# Nanobody mutants against an Xcc1710-like domain-containing protein

The target is an Xcc1710-like domain-containing protein from unclassified Ferrovum.

Target sequence: MKLINHLPDANFNITGHGKDFVMVNKERLEKSLVISPTRLERAWVNTLNELNEEHIAQLVAWQPAVLLLGTGHTLTFPKTAILRPLIEAQIGFEVMDTQAACRTYNVLVSEDRFVVAALIV

Starting nanobody sequence: QVQLQESGGGSVQAGGSLKLSCAASGRSISDYAVGWFRQAPGQDREFVATIGRFGTALYADSVKGRFTISRDNAKNTGYLQMNSLKPEDTAVYYCAALKYFYGREPEDVDYWGQGTQVTVSS

Structure prediction before any mutation:
């Protein structure tokens, strides 16, 4: 039997999350990461204070339909100026704490949106 | 505290359109996601739509393609454009302020408006 209709469209799923970790498929990740349905980057900016415009421009190259920025344990808004590459590219984005971003990633993937989540852990 | 006041409800024939407004006071709605829920007689409040602080929208399946949620942070106001209305859309519509736009349950809402009646006759 061919299982075309039973396979998930996303290769990378967030299967769990906690204070200091994110589970991607069967892997426990304890450092900052970038995830989309088709790509996982296990190294990302360690703290929000290190985040700059060049890091945001790298995320634009992932071509997100929606970008989620997970800011760690608590919601912290980055300076508006560093978000300029998203605004200029007309990419929709949202900012939230990392655990909320994990839940939001799952919702958006379930709606077949190409979400990119940059998660500070 | 956020105070929310809906307007724009009323009666319309099936196939018609209405635009609801939700004026916020007390605090800026830029600190919240904005949502719309509705309650038909004898039913629980149900999710209609939410919009994130930066404009990402989610919709209930029953309204996708017909309703459009929007917000104007400068006017401290949220909106729900309702097109192609059906008798099944008849309900009291409540504006909601939420921490995050993925909230779909009444328990996810931090502040409610007072509600505005929408009636769609066949």
């Amino acid at each position: 039997m061919k299982l075309i209709n039973h396979l998930p469209d996303a290769n990378f799923n967030i299967t769990g999350h906690g204070k200091d970790f994110v589970m991607v498929n069967k892997e426990r990740l304890e450092k900052s990461l970038v995830i989309s349905p088709t790509r996982l980057e296990r190294a990302w900016v360690n703290t929000l204070n290190e985040l700059n415009e060049e890091h945001i421009a790298q995320l634009v190259a992932w071509q997100p339909a929606v970008l989620l920025l997970g800011t760690g344990h608590t919601l912290t808004f980055p300076k508006t100026a560093i978000l300029r590459p998203l605004i200029e590219a007309q990419i929709g984005f949202e900012v939230m704490d990392t655990q909320a971003a994990c839940r939001t990633y799952n919702v958006l993937v379930s709606e077949d949106r190409f979400v990119v989540a940059a998660l500070i852990v | 505290q956020v105070q929310l006041q809906e307007s724009g409800g009323g009666s319309v024939q099936a196939g018609g359109s209405l635009k609801l407004s939700c004026a916020a006071s007390g605090r800026s709605i830029s600190d919240y996601a904005v949502g719309w829920f509705r309650q038909a007689p004898g039913q629980d409040r149900e999710f209609v739509a939410t919009i994130g602080r930066f404009g990402t929208a989610l919709y209930a399946d029953s309204v996708k393609g017909r309703f459009t949620i929007s917000r104007d942070n400068a006017k401290n106001t949220g909106y729900l454009q309702m097109n192609s209305l059906k008798p099944e859309d008849t309900a009291v519509y409540y504006c909601a302020a939420l921490k995050y736009f993925y909230g779909r349950e009444p328990e996810d809402v931090d502040y409610w408006g007072q509600g505005t009646q929408v009636t769609v006759s066949s």

Every structure and every binding outcome below is computed, not measured. Residues are numbered sequentially along each chain shown.

## 1. F54Y and K99H

After F54Y in CDR2 and K99H in CDR3, the binder is predicted to hold on to the target more loosely than the best design so far, which is the starting design. Phe54 lies against the target's Phe77, Phe93, Glu94 and Val95. Tyr54 keeps the last three and its backbone hydrogen bond to Glu94, but loses Phe77, perhaps because its added hydroxyl suits that greasy neighbor less well. Residue 99 moves from a slight touch on Asp97 to one on Leu75. Neither replacement is kept.

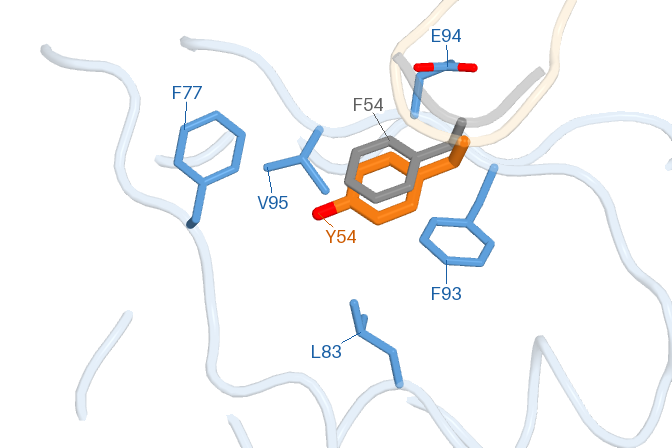
The F54Y replacement, with the old side chain in gray, the new one in orange and target residues including Phe77, Phe93, Glu94 and Val95 in blue. Dashes in these pictures mark polar contacts in a single prediction; the description keeps to bonds found in a majority of the models.

## 2. F54L and Y102M

Together, F54L in CDR2 and Y102M in CDR3 are predicted to render the binder far less potent at binding the target. Phe54 covers Phe77, Phe93, Glu94 and Val95, while Tyr102 rests on Ala100 and Arg103 and hydrogen-bonds to Arg103. The mutant has no reliable modelled placement, so its new contacts are unknown. Methionine cannot replace the tyrosine hydroxyl's hydrogen bonding, which may contribute, but the two effects cannot be separated. The starting design remains the reference.

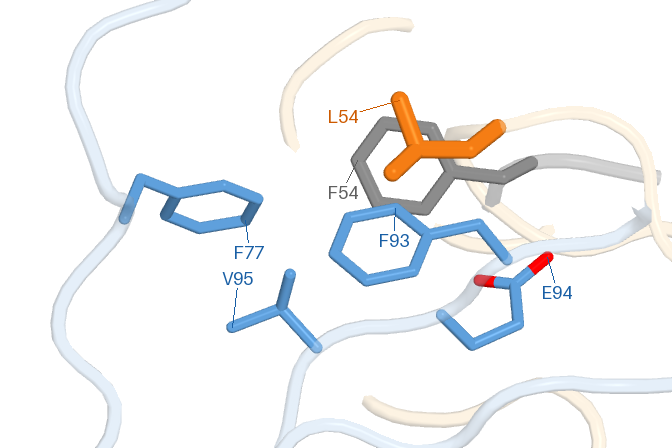
The F54L replacement near target residues Phe77, Phe93, Glu94 and Val95.

## 3. L58M

Against the best design so far, the L58M mutant is predicted to lose on affinity. Leu58, in CDR2, makes an apolar contact with the target's Val107. Methionine is also apolar and of similar size, yet the model does not settle on a dependable pose for it. The contacts therefore do not explain the loss. Leucine stays at position 58.

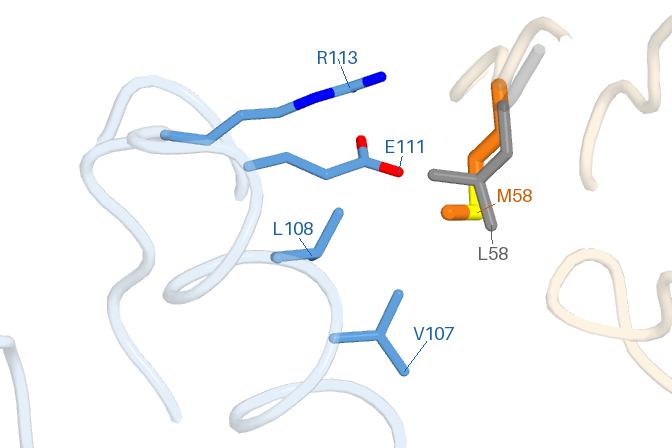
The L58M replacement near target residues Val107, Leu108, Glu111 and Arg113.

## 4. G52M and G55R

G52M and G55R, both in CDR2, are evaluated together for their effect on binding, and the predicted call is strongly unfavorable. Gly52 only grazes the target's Glu94, whereas Gly55 gives it a backbone hydrogen bond. No trustworthy arrangement emerges for the mutant. Two glycines become much larger residues here, so crowding beside Glu94 is a plausible cause, though the pair does not show which replacement matters more. Both glycines are retained.

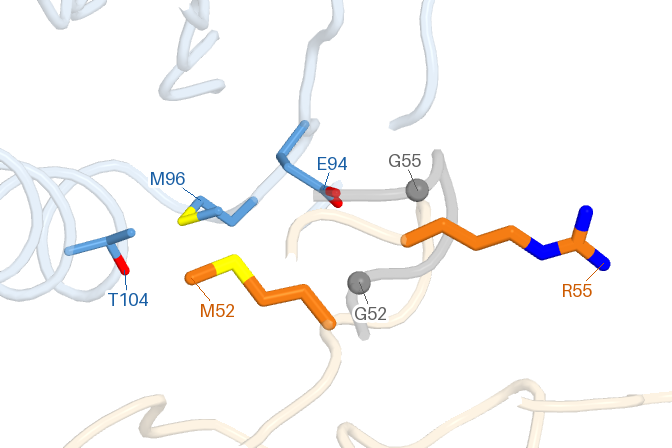
The G52M and G55R replacements near target residues Glu94, Met96 and Thr104.

## 5. L58R

Binding to the target is what is examined for the L58R mutant, and the predicted result is rough parity with the best design so far. Arg58 keeps Leu58's contact with Val107, adds Leu108 and forms a salt bridge with Glu111, as expected of opposite charges. Elsewhere in the binder, Tyr100 loses its contact with Met96 and its hydrogen bond to Asp97, and Phe101 loses Glu94. The gains and losses may offset each other. The replacement is not carried forward.

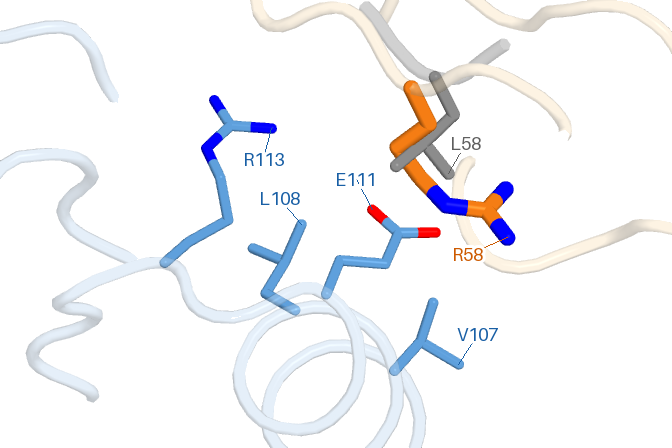
The L58R replacement near target residues Val107, Leu108, Glu111 and Arg113.

## 6. L58G and Y100F

After L58G in CDR2 and Y100F in CDR3, the binder is predicted to show a large loss in affinity relative to the best design so far. Leu58 touches Val107; Tyr100 sits on Met96 and Ala100 and hydrogen-bonds to Asp97. Glycine has no side chain to cover Val107, and phenylalanine lacks the hydroxyl needed to hydrogen-bond to Asp97. Either deficit could contribute, but the mutant's pose is too uncertain to tell. Both original residues stay.

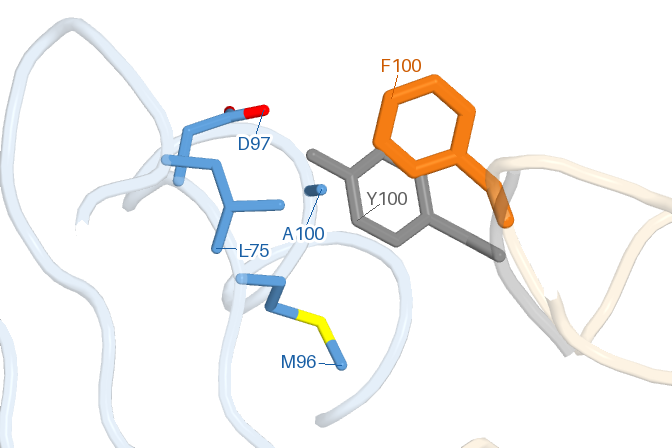
The Y100F replacement, laid onto the earlier design's pose, near target residues Leu75, Met96, Asp97 and Ala100.

## 7. G52S

After G52S, a single replacement in CDR2, the binder is predicted to hold on to the target far more loosely than the best design so far. Gly52 makes only a marginal contact with Glu94, and the model cannot place the serine version with any assurance. Serine is small, but it is still larger than glycine, so limited room at this position is a reasonable inference. Gly52 is retained.

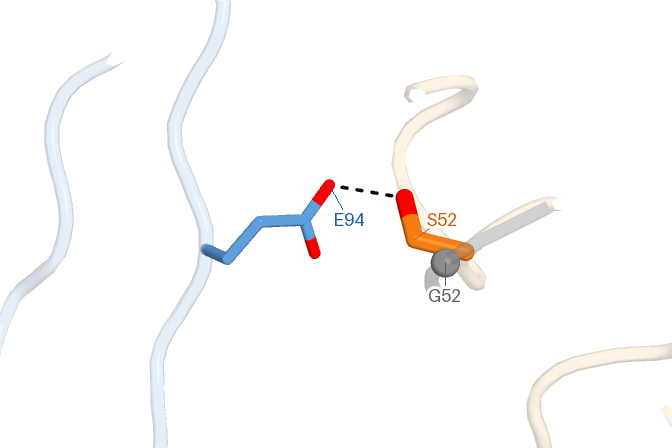
The G52S replacement near target residue Glu94.

## 8. R53H and Y100D

R53H in CDR2 and Y100D in CDR3 are together predicted to render the binder far less potent at binding the target. Arg53 lies on Phe77 and gives Glu94 a backbone hydrogen bond. Tyr100 covers Met96 and Ala100 and hydrogen-bonds to Asp97. Aspartate would bring a negative charge towards the target's own Asp97, a likely source of repulsion. The mutant has no dependable pose, and R53H may also play a part. Neither replacement is adopted.

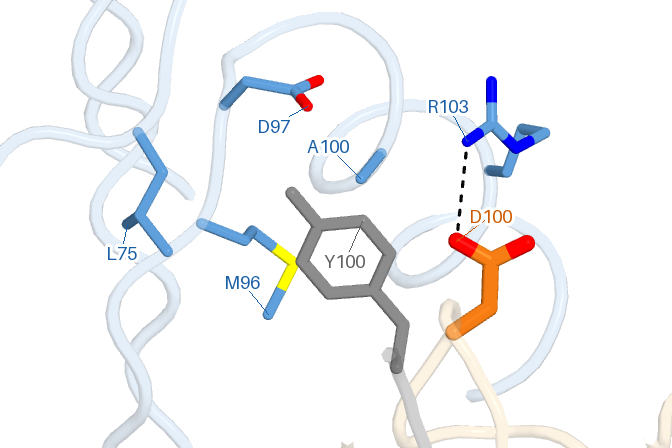
The Y100D replacement near target residues Leu75, Met96, Asp97, Ala100 and Arg103.

## 9. F54M and T56V

Against the best design so far, the mutant with F54M and T56V, both in CDR2, is predicted to win on affinity. Met54 keeps Phe77, Phe93, Glu94 and the backbone hydrogen bond to Glu94, losing only Val95. Thr56 starts with side-chain and backbone hydrogen bonds to Glu94. Val56 gives up the former, keeps the latter and adds contacts with Val66, Gly92 and Phe93. Valine's apolar side chain may suit Val66 and Phe93 better, although the pair leaves the credit shared. Both replacements are carried forward.

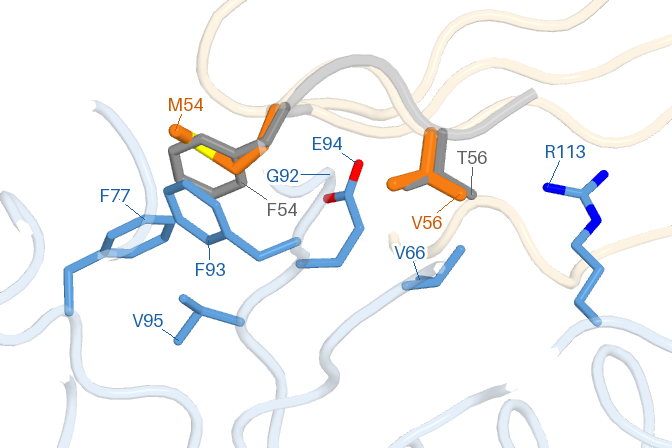
The T56V and F54M replacements near target residues including Val66, Phe77, Gly92, Phe93 and Glu94.

## 10. G52Q and F101L

G52Q in CDR2 and F101L in CDR3 are evaluated together for their effect on binding, and the predicted call is strongly unfavorable. Gly52 has only a faint contact with Glu94, while Phe101 lies across Glu94, Met96 and Thr104. The mutant's binding pose is unresolved. Glutamine is far bulkier than glycine, and leucine is smaller than phenylalanine and not aromatic; either change could hurt. The design with Met54 and Val56 stays in place.

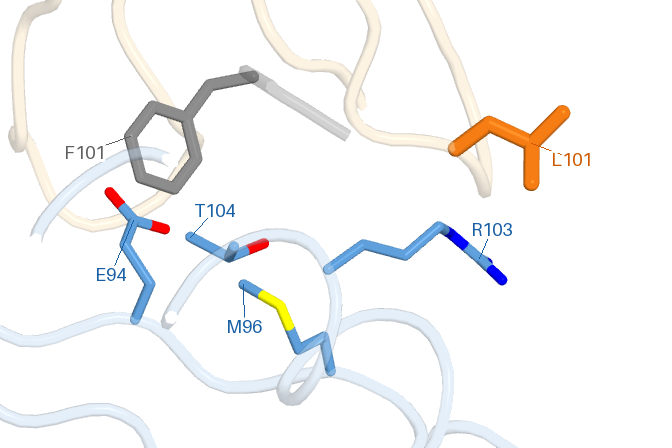
The F101L replacement, laid onto the earlier design's pose, near target residues Glu94, Met96, Arg103 and Thr104.

## 11. M54K and F101M

Binding to the target is what is examined for the mutant with M54K in CDR2 and F101M in CDR3, and the predicted result is a large loss relative to the best design so far. Met54 covers Phe77, Phe93 and Glu94; Phe101 covers Glu94, Met96 and Thr104. No pose can be relied on for the mutant. Lysine's charge is probably a poor match for the two target phenylalanines, but the loss of Phe101 could matter too. Met54 and Phe101 remain.

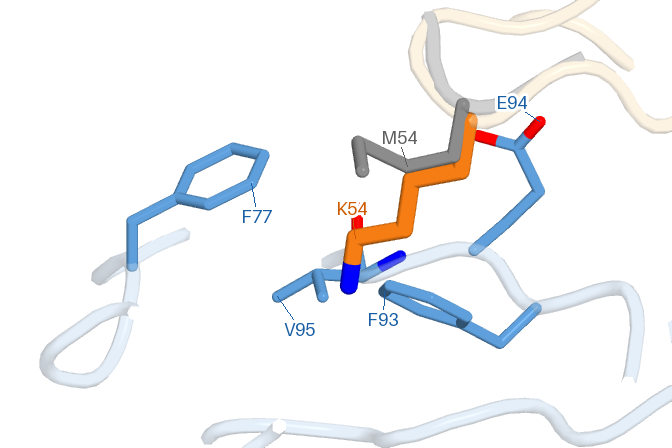
The M54K replacement, laid onto the earlier design's pose, near target residues Phe77, Phe93, Glu94 and Val95.

## 12. Y100W and Y102W

After Y100W and Y102W, both in CDR3, the binder is predicted to show a large loss in affinity relative to the best design so far. Trp100 still covers Met96 and Ala100 but loses Tyr100's hydrogen bonds to Asp97. Trp102 leaves Ala100 and Arg103 for Thr104, with which it forms a hydrogen bond. In CDR2, Leu58 loses Val107. The bulk of two tryptophans may disturb the neighboring contacts. Both tyrosines are kept.

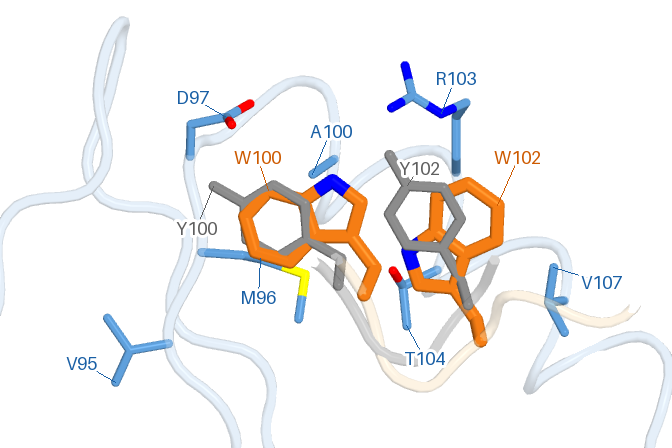
The Y102W and Y100W replacements near target residues including Met96, Asp97, Ala100, Arg103 and Thr104.

## 13. M54F and R104V

After M54F in CDR2 and R104V in CDR3, the binder is predicted to hold on to the target far more loosely than the best design so far. M54F restores the starting residue, which also reaches Phe77, Phe93 and Glu94. Arg104 forms a salt bridge with Glu111, and uncharged valine cannot. That missing charge pair is a likely contributor, though the mutant lacks a clear pose and the effects are not isolated. Met54 and Arg104 stay.

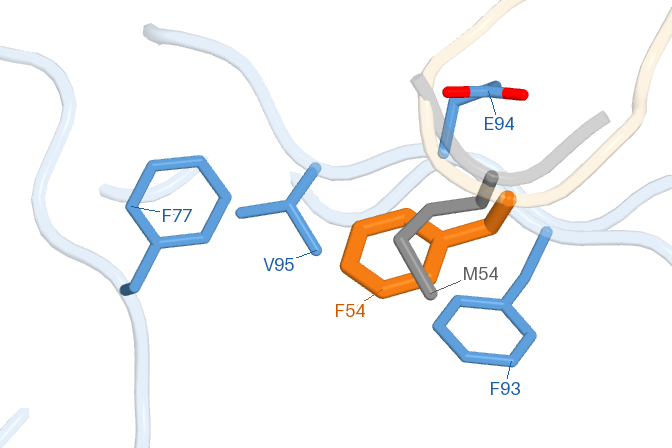
The M54F replacement near target residues Phe77, Phe93, Glu94 and Val95.

## 14. R104K

R104K, a single replacement in CDR3, is predicted to render the binder more potent at binding the target. Arg104 and Lys104 both form a salt bridge with the target's Glu111, as their shared positive charge allows. The listed contact is therefore unchanged, and it does not explain why lysine comes out ahead. Lys104 joins Met54 and Val56 in the best design so far.

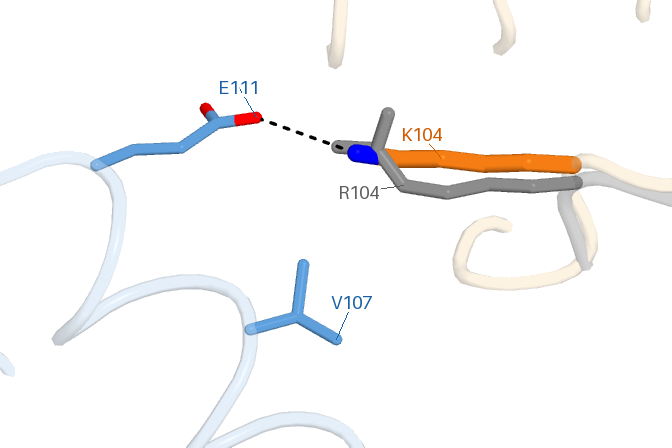
The R104K replacement near target residues Val107 and Glu111.

## 15. L58W

Against the best design so far, the L58W mutant is predicted to lose heavily on affinity. Leu58 makes a compact apolar contact with Val107 from CDR2. Tryptophan is apolar too but much larger, and the modelled complex gives it no secure position. Excess bulk is a plausible reason. Leucine is retained.

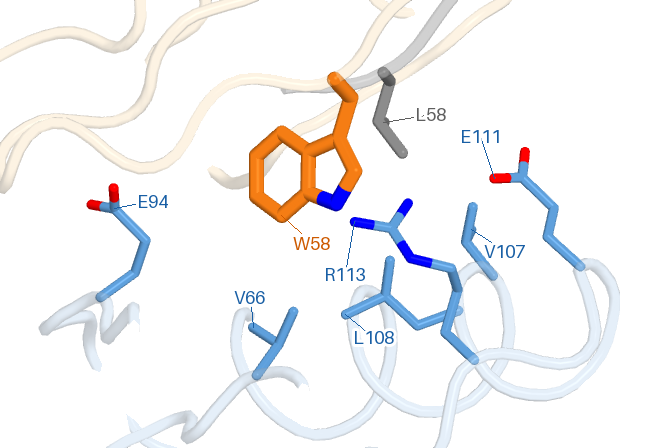
The L58W replacement near target residues including Val107, Leu108, Glu111 and Arg113.

## 16. A57T and Y102L

A57T in CDR2 and Y102L in CDR3 are evaluated together for their effect on binding, and the predicted call is favorable. Thr57 preserves Ala57's backbone hydrogen bond to Arg113. Leu102 exchanges Tyr102's contacts with Ala100 and Arg103 for Thr104, which also receives a backbone hydrogen bond. Elsewhere, Leu58 gains Leu108, Phe101 gains Arg103, and the binder's Asp108 forms a salt bridge with Arg103, while Tyr100 loses Met96 and its hydrogen bonds to Asp97. The new charge pair may help compensate. Both replacements are carried forward, without separate credit.

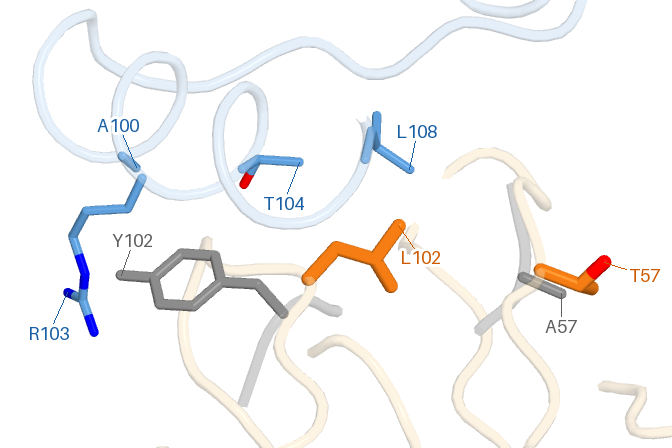
The Y102L and A57T replacements near target residues Ala100, Arg103, Thr104 and Leu108.

## 17. V56Q and K104Y

Binding to the target is what is examined for the mutant with V56Q in CDR2 and K104Y in CDR3, and the predicted result is a large loss relative to the best design so far. Val56 touches Val66, Gly92, Phe93 and Glu94; Lys104 pairs with Glu111. Glutamine is more polar than valine, and tyrosine lacks lysine's positive charge, so either contact could suffer. The pose is not well defined, and the causes stay entangled. Val56 and Lys104 remain.

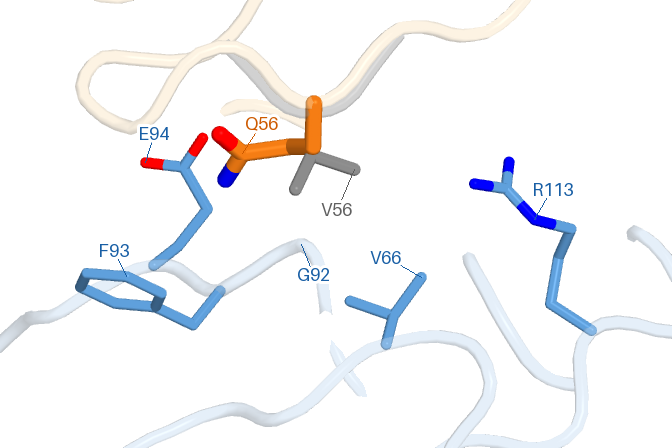
The V56Q replacement, laid onto the earlier design's pose, near target residues Val66, Gly92, Phe93, Glu94 and Arg113.

## Final design and what this target wants

The overall best design carries F54M, T56V, A57T, Y102L and R104K, and is predicted to bind far better than the starting design.

Final nanobody sequence: QVQLQESGGGSVQAGGSLKLSCAASGRSISDYAVGWFRQAPGQDREFVATIGRMGVTLYADSVKGRFTISRDNAKNTGYLQMNSLKPEDTAVYYCAALKYFLGKEPEDVDYWGQGTQVTVSS

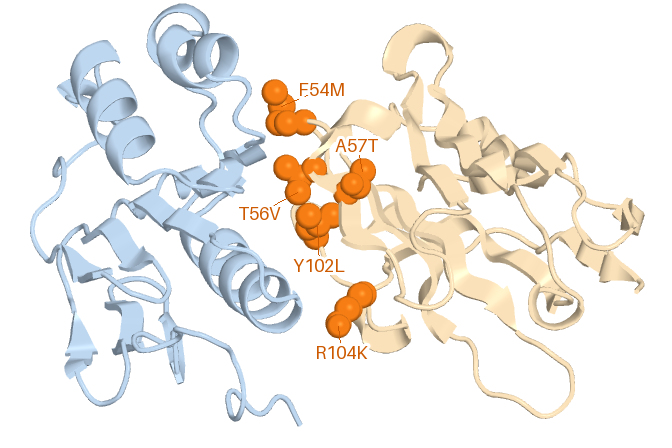
The whole final complex, with the target in pale blue, the binder in pale orange and the side chains that differ from the start as orange spheres.

The predictions favor a CDR2 that lies along the target's Glu94 strand, with backbone hydrogen bonds from positions 53 to 56. Position 52 should stay glycine: serine alone is costly, and larger residues fail in pairs. Gly55 is also best left alone, though arginine was tried there only alongside G52M.

Positions 54 and 56 favor apolar side chains facing Phe77, Phe93 and Val66. Methionine and valine succeed there as a pair; lysine at 54 and glutamine at 56 fail, each with a second replacement. Position 58 favors leucine: methionine and tryptophan alone are worse, while arginine merely matched it in the starting design.

In CDR3, position 104 needs a positive charge for Glu111, and lysine is preferred to arginine. Phe101 is best kept, as both replacements failed, though always in company. Tyr100 also tolerated none of its paired replacements, even though its contacts with Met96 and Asp97 are absent from the final model. Leucine at 102 works alongside Thr57, whereas methionine and tryptophan there failed in other pairs. Asp108 is worth keeping for its salt bridge with Arg103.

What to avoid, then, is bulk at position 52, charge at position 54 and the loss of positive charge at position 104.